# Mutating a minibinder against thioredoxin

The starting design was a 94-residue helical minibinder modelled against thioredoxin, a small protein that reduces disulfide bonds. Every structure and outcome described here was computed, and none comes from a binding experiment.

Target sequence: ATMTLTDANFQQAIQGDKPVLVDFWAAWCGPCRMMAPVLEEFAEAHADKVTVAKLNVDENPETTSQFGIMSIPTLILFKGGRPVKQLIGYQPKEQLEAQLADVLQ

Starting design: GDDVDEAVVDDLARELLAALRRRGRRRASPRRVREIARGAVRAGAPIAFRYYVRQLMQVKSPGARRLLRRQARKLSPARRRPIRRMIDLALGLD

A model of the two together, with the target as the first chain:
């Protein structure tokens, strides 16, 4: 299952030892909707290694602006509160797994 | 209004003008394009604006208007207006 992030809880959520993969999305974005089931599956498969979260850019302008998001979907991986990897655009399951393989080991 | 980031407005207007030129809309008014871009920024919709500009570059059929307008209904009413104006301009319906 994925966690919902907002401007209010974002900073707390990305702290800690466990990496947090954040999906920046919006309801009008077709590729974002296509990626949602991929992310749910990824979250369940790797729950012991990574927290998967989602942030709606229409509802959360402060965080969206802070990270300079200008296109969606965009995934940012956070470790220790800092962004360490960014994936722009739709990511099929196999590419998501390959791109994050070193974090999941 | 006076609180919009004009650099963002400039970037979005340039993207829309380029897209309109590629679609053969040579007579699109730069002033009108910038006005629409400013409206999108004021409405909090620069990401949506950029998304739909890129969609316009990809669609080539008469059905493109209906598809794009239907997708835009998923935006809040305030954000929808500048996006619909942009779609109509690009398709020659304004």
């Amino acid at each position: 299952a994925t966690m919902t992030l907002t401007d209010a809880n974002f900073q707390q959520a990305i702290q800690g030892d466990k990496p947090v993969l954040v999906d920046f999305w919006a309801a009008w974005c077709g590729p974002c909707r296509m990626m949602a089931p991929v992310l749910e599956e990824f979250a369940e498969a790797h729950a012991d290694k990574v927290t998967v979260a989602k942030l709606n850019v229409d509802e959360n302008p402060e965080t969206t602006s802070q990270f300079g998001i200008m296109s969606i979907p965009t995934l940012i991986l956070f470790k220790g509160g800092r962004p360490v990897k960014q994936l722009i655009g739709y990511q099929p399951k196999e590419q998501l797994e390959a791109q994050l393989a070193d974090v999941l080991q | 209004g006076d609180d919009v980031d004009e650099a963002v407005v400039d970037d979005l207007a340039r993207e829309l003008l380029a897209a309109l030129r590629r679609r053969g809309r040579r007579r699109a008014s730069p002033r009108r394009v910038r006005e629409i871009a400013r409206g999108a920024v004021r409405a909090g919709a620069p990401i949506a604006f950029r998304y739909y500009v890129r969609q316009l570059m990809q669609v080539k059929s008469p059905g493109a208007r209906r598809l794009l307008r239907r997708q835009a209904r998923k935006l809040s009413p305030a954000r929808r207006r500048p996006i619909r104006r942009m779609i109509d301009l690009a398709l020659g319906l304004d």

The binder sat on the target mainly through helix 3. Its I47 lay against target V57, I69, M70, S71 and I72, and its R50 rested on target M70. Binder A48 and Y51 met the indole ring of target W28, with Y51 also reaching target P31.

From helix 4, binder K74 touched target A27 and W28, close to the like charge of target R33. Binder L75, in the following loop, also leaned on W28. In helix 5, binder R79 lay against target D58 and hydrogen-bonded to its backbone.

## 1. R79Q

The first candidate, R79Q in helix 5, scored about level with the starting design. Arginine had rested on target D58 and bonded to its backbone, and glutamine still made a hydrogen bond to that residue. Elsewhere, binder K74 lost touch with target A27. A long, neutral polar side chain could apparently stand in for arginine, but the mutation was not kept.

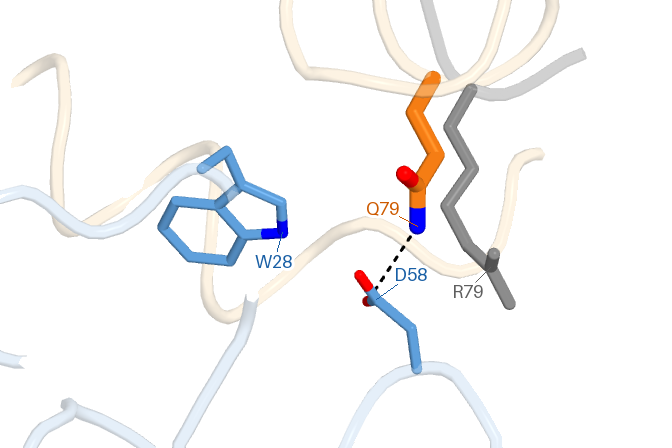
R79Q near target W28 and D58, with the old side chain in gray, the new one in orange and target residues in blue. Each close-up shows one of several predicted models, with close polar atoms joined by dashes; the text follows the consensus of the predictions, so the two can differ.

## 2. I47Y

I47Y, in helix 3, had a strongly negative predicted effect. Isoleucine had fitted against target V57 and the stretch from I69 to I72, whereas the tyrosine candidate could not be placed reliably on the target. The large ring and its hydroxyl probably did not fit a space suited to a compact aliphatic group.

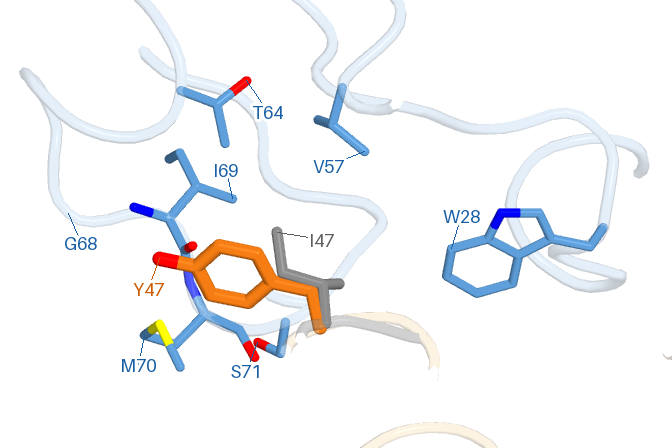
I47Y laid onto the earlier design's pose, with target W28, V57, T64 and G68 to S71.

## 3. K74Q and R79D

Pairing K74Q in helix 4 with R79D in helix 5 gave a candidate that scored below the starting design. Its position on the target was uncertain. K74Q removed a positive charge near target R33, but also replaced a side chain that had touched target A27 and W28. R79D put a short acid where it might repel target D58. Neither mutation could be blamed separately.

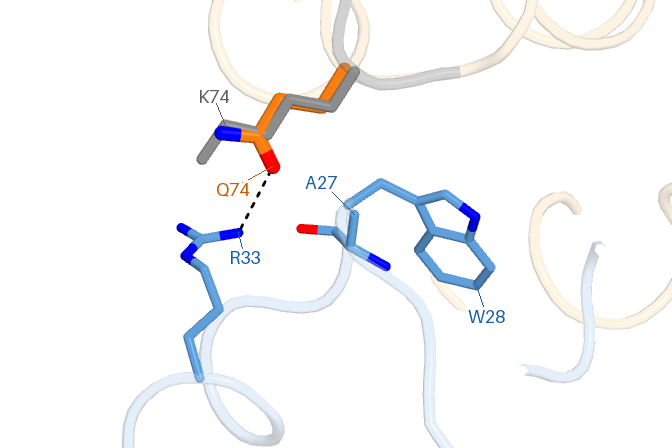
K74Q with target A27, W28 and R33.

## 4. R50Y

With R50Y in helix 3, the design scored far below the start. Arginine had lain against target M70, and with tyrosine no dependable arrangement of the complex emerged. Aromatic rings often pair well with methionine, but a rigid ring may have been unable to follow the path of the flexible arginine.

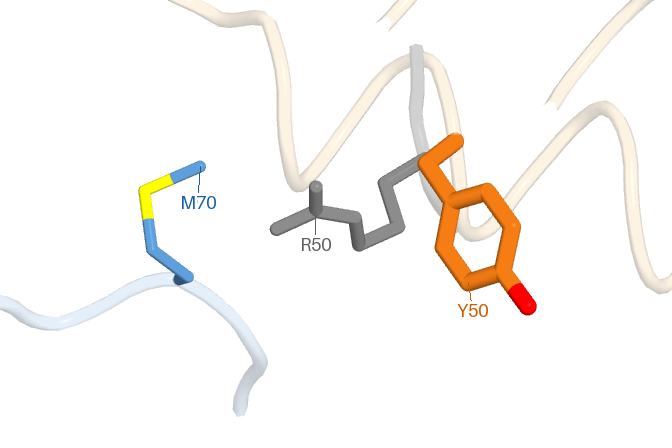
R50Y overlaid on the earlier design's pose, beside target M70.

## 5. R79N

The predicted effect of R79N was negative. Where arginine had hydrogen-bonded to the backbone of target D58, asparagine left the binder's placement unresolved. Glutamine had been tolerated here and carries the same amide on a chain one carbon longer, which suggested that reach mattered at this position.

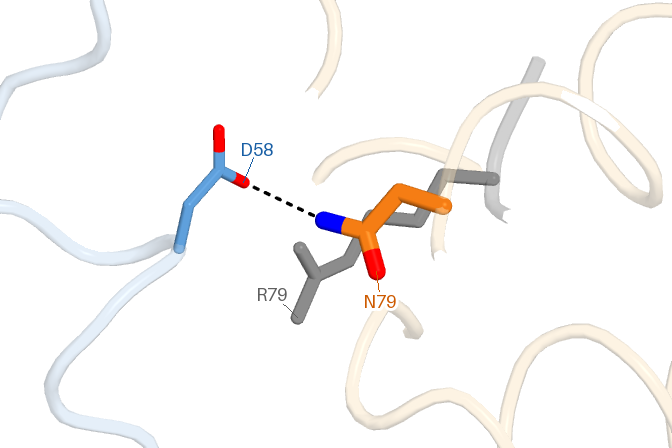
R79N with target D58.

## 6. Y52W

Y52W, in helix 3, scored above the starting design and became the best design so far. Tyrosine had only grazed target W28, while tryptophan packed against it, plausibly because the larger ring system could cover more of the target's indole. Nearby, binder Y51 exchanged its contact with target P31 for one with C29, and binder K74 lost target A27.

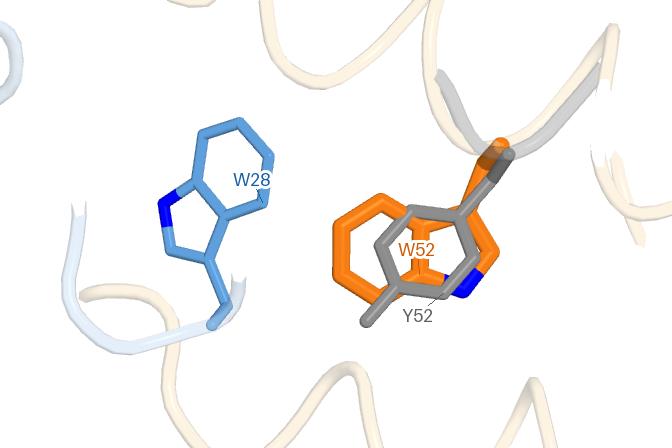
Y52W with target W28.

## 7. I47T

Added to the W52 design, I47T had a large negative predicted effect. Isoleucine had contacted target V57 and I69 through I72, and the threonine candidate found no well-defined seat. Threonine keeps the branched shape but is smaller and polar. Taken with I47Y, this pointed to a site that needed both a nonpolar surface and a suitable size.

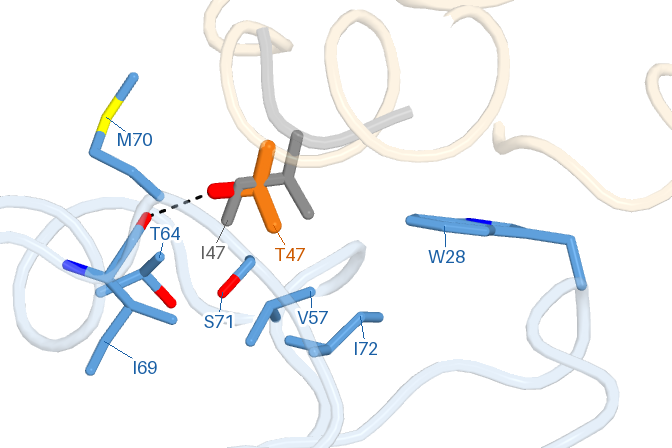
I47T among target W28, V57, T64 and I69 to I72.

## 8. Y51T and Q71D

This candidate combined Y51T in helix 3 with Q71D in helix 4, and it scored above the best design so far. Both mutations were carried forward. Binder Y51 had touched target W28 and C29 and hydrogen-bonded to the backbone of G30. Threonine kept W28, packed against target I72 and bonded to the I72 backbone. Binder Q71 had lacked a steady partner, whereas aspartate formed a salt bridge with target R33.

The surroundings shifted too. Binder R54 gained packing and a hydrogen bond with target S71, and binder Q55 met target P31. Binder I47 lost target V57, and binder R79 lost its bond to the backbone of target D58. The smaller threonine may have let helix 3 settle differently while the acid answered an exposed positive charge, but their contributions could not be separated.

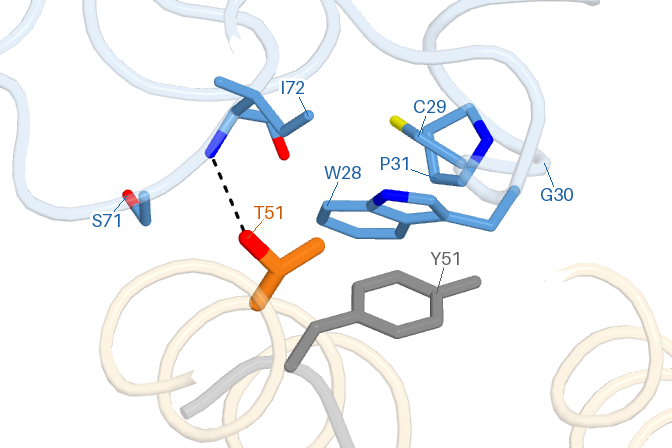
Y51T with target W28, C29, G30, P31, S71 and I72.

## 9. V59L

V59L, in a binder loop, had an essentially neutral predicted effect and was not retained. Neither valine nor leucine made lasting contact with the target, consistent with a mild hydrophobic exchange outside the interface.

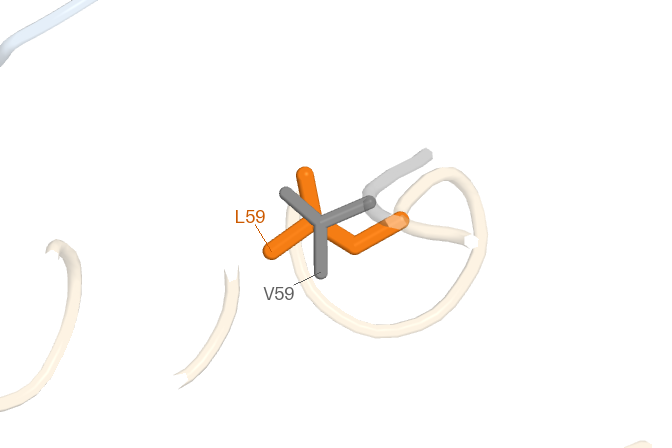
V59L, with no target residue close enough to be drawn.

## 10. R50I and L75W

R50I in helix 3 and L75W in the loop after helix 4 together scored far below the best design so far. In that design, binder R50 lay against target M70 and S71 and hydrogen-bonded to the M70 backbone, while binder L75 touched target W28. The double mutant had no trustworthy placement. Isoleucine's side chain cannot make that hydrogen bond, and tryptophan may have crowded W28, so either or both could have been responsible.

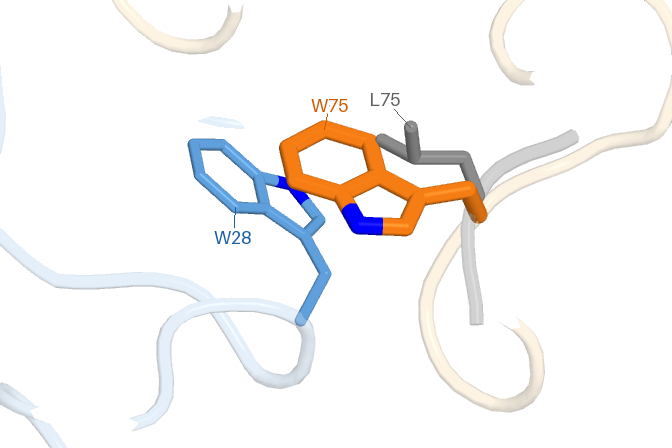
L75W superimposed on the earlier design's pose, next to target W28.

## 11. A48I

For A48I, in helix 3, the predicted effect was strongly negative. Isoleucine still touched target W28, as alanine had, but the neighbouring binder I47 lost its contact with target I72. The added bulk may have propped the helix away from the target, although the visible change was small for so large a drop.

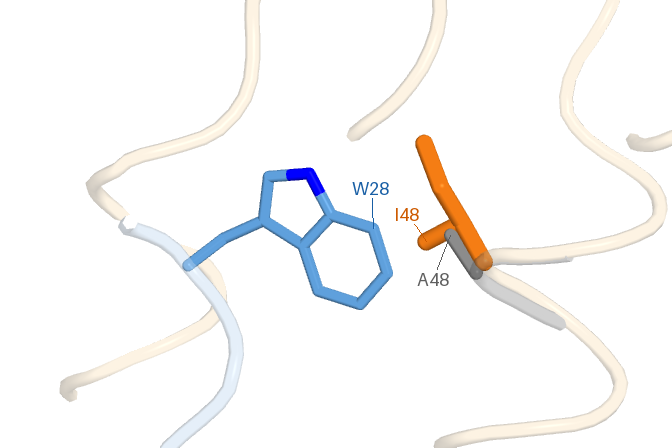
A48I with target W28.

## 12. P46A

The candidate carrying P46A, in helix 3, scored above the best design so far and took its place. Proline and alanine each only brushed target M70, so the contacts did not explain the gain. One possibility was that alanine relaxed the backbone geometry next to binder I47.

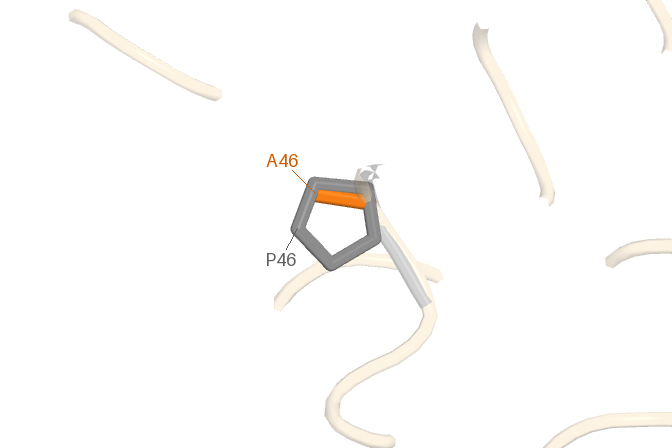
P46A, with no target residue near enough to appear.

## 13. D71I

D71I, in helix 4, scored far below the best design so far. Aspartate had formed a salt bridge with target R33, and with isoleucine the modelled complex became uncertain. Losing the charge pair probably contributed. Since earlier designs had managed with glutamine here, the branched nonpolar side chain may have carried a cost of its own.

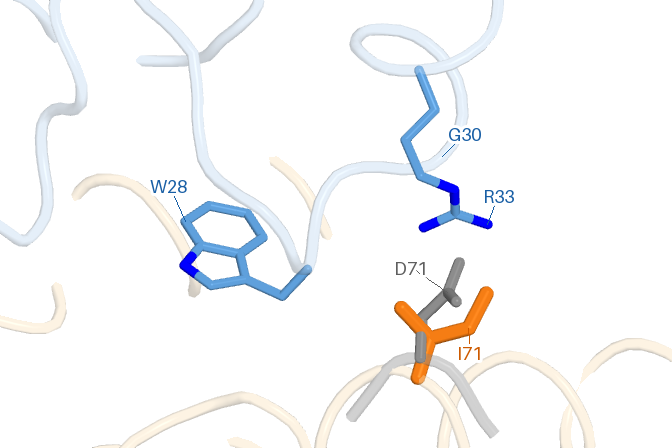
D71I with target W28, G30 and R33.

## 14. R79F

Introducing R79F into helix 5 produced a large negative predicted effect. By this stage arginine formed a salt bridge with target D58, and the phenylalanine candidate could not be positioned with confidence. A phenyl ring offers an acid neither a positive charge nor a hydrogen-bond donor. Across the variants at this position, a long polar side chain seemed to be the common requirement.

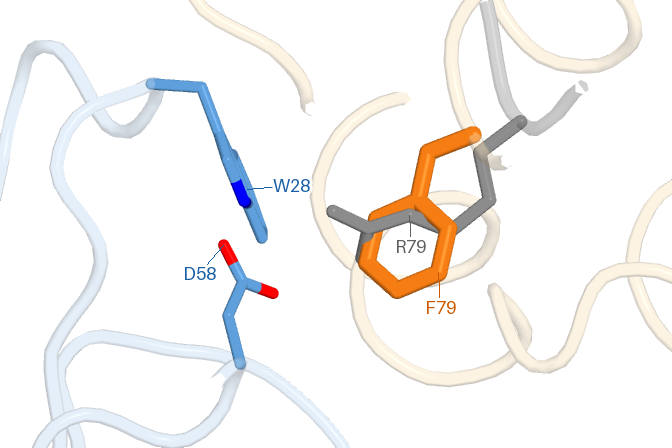
R79F with target W28 and D58.

## 15. I47Y

I47Y, now made alongside the retained mutations, scored far below the best design so far. Isoleucine had still packed against target I69 through I72, and tyrosine again left the binder without a settled position. The changes around it had apparently made no room for an aromatic ring.

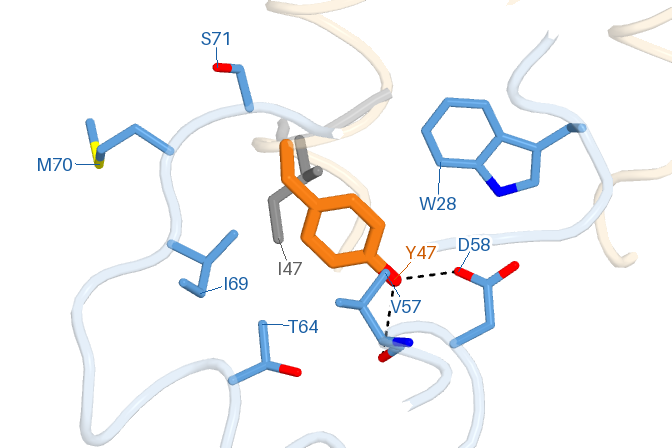
I47Y among target W28, V57, D58, T64 and I69 to S71.

## 16. A46L and D71G

The joint predicted effect of A46L in helix 3 and D71G in helix 4 was strongly negative. Binder A46 had hardly reached target M70, while binder D71 had paired with target R33. No reliable complex was obtained for the double mutant. Glycine removed the charge and may have loosened the helix, and leucine added bulk beside binder I47, but the share of each remained unknown.

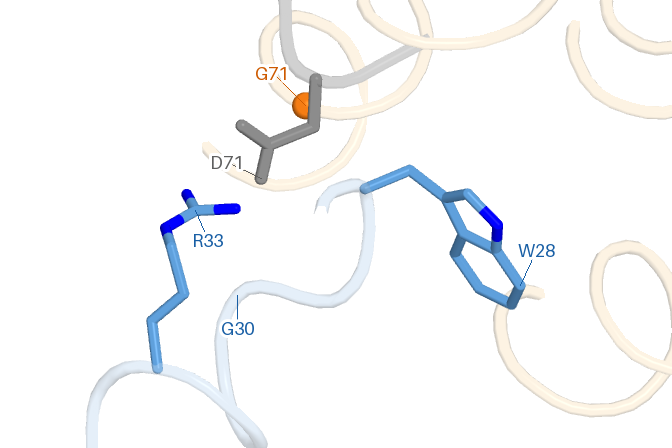
D71G with target W28, G30 and R33.

## 17. L75F

With L75F in the loop after helix 4, the candidate scored far below the best design so far. Leucine had rested on target W28, and phenylalanine left the binding arrangement in doubt. A flat, larger ring probably fitted this space poorly. That reading also agreed with the earlier candidate containing L75W, although that one had carried a second mutation.

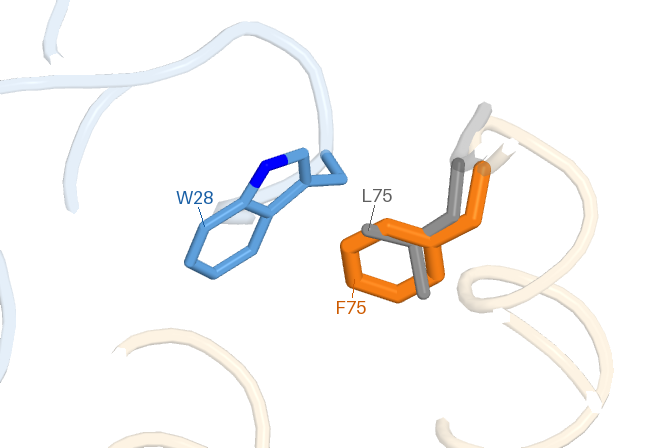
L75F with target W28.

## 18. R50K and L75Q

R50K in helix 3, combined with the loop mutation L75Q, had a large negative predicted effect. Binder R50 had lain against target M70 and binder L75 against target W28, and the new candidate's placement was unclear. Lysine kept the charge but lost the flat guanidinium group, while glutamine put a polar amide at a nonpolar contact. Either change might have caused the drop.

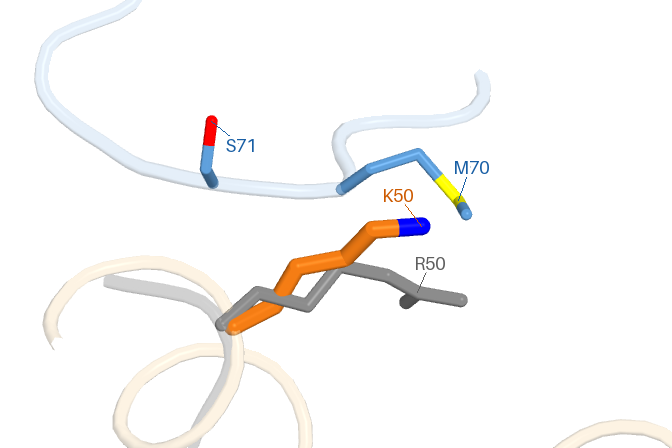
R50K with target M70 and S71.

## The final design

The best design overall came from candidate 12 and carried P46A, Y51T, Y52W and Q71D. It scored far above the starting design, and its interface was predicted with confidence.

Final sequence: GDDVDEAVVDDLARELLAALRRRGRRRASPRRVREIARGAVRAGAAIAFRTWVRQLMQVKSPGARRLLRRDARKLSPARRRPIRRMIDLALGLD

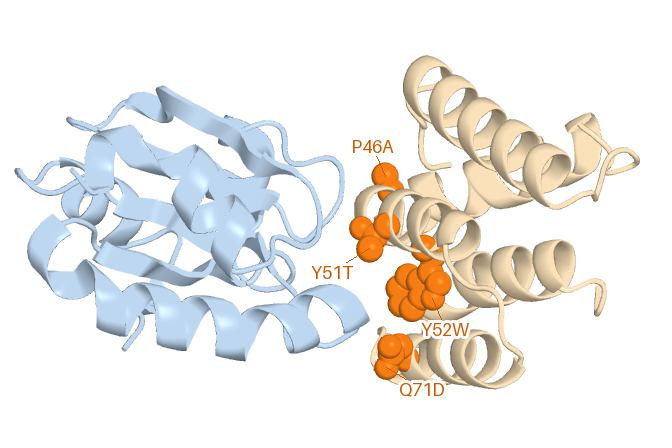
The whole final complex, with the target in pale blue, the binder in pale orange and side chains that differ from the start as orange spheres.

## What this target wants from a binder

The predictions favored close nonpolar packing at two places on thioredoxin. Against the target's I69 to I72 loop, they preferred isoleucine at binder position 47. Around target W28, they favored a small alanine at binder position 48, a broad tryptophan at 52 and an aliphatic leucine at 75, with binder K74 also touching the ring.

Polar contacts completed the favored interface. Binder T51 spanned target W28 and I72 and bonded to the I72 backbone, and binder D71 paired with target R33, although these two were only seen to help together. Binder R50 lay on target M70, binder R54 bonded to target S71, and binder Q55 touched target P31. Facing target D58, binder position 79 did best with a long polar side chain, either arginine or, in the starting design, glutamine. At the edge of the interface, alanine was preferred to proline at binder position 46.

On the binder, the predictions argued against tyrosine or threonine at 47, extra bulk at 48, isoleucine at 71, a shortened side chain at 79, and the aromatic rings tried at 50, 75 and 79. A larger side chain helped only at position 52, where the original had scarcely reached the target.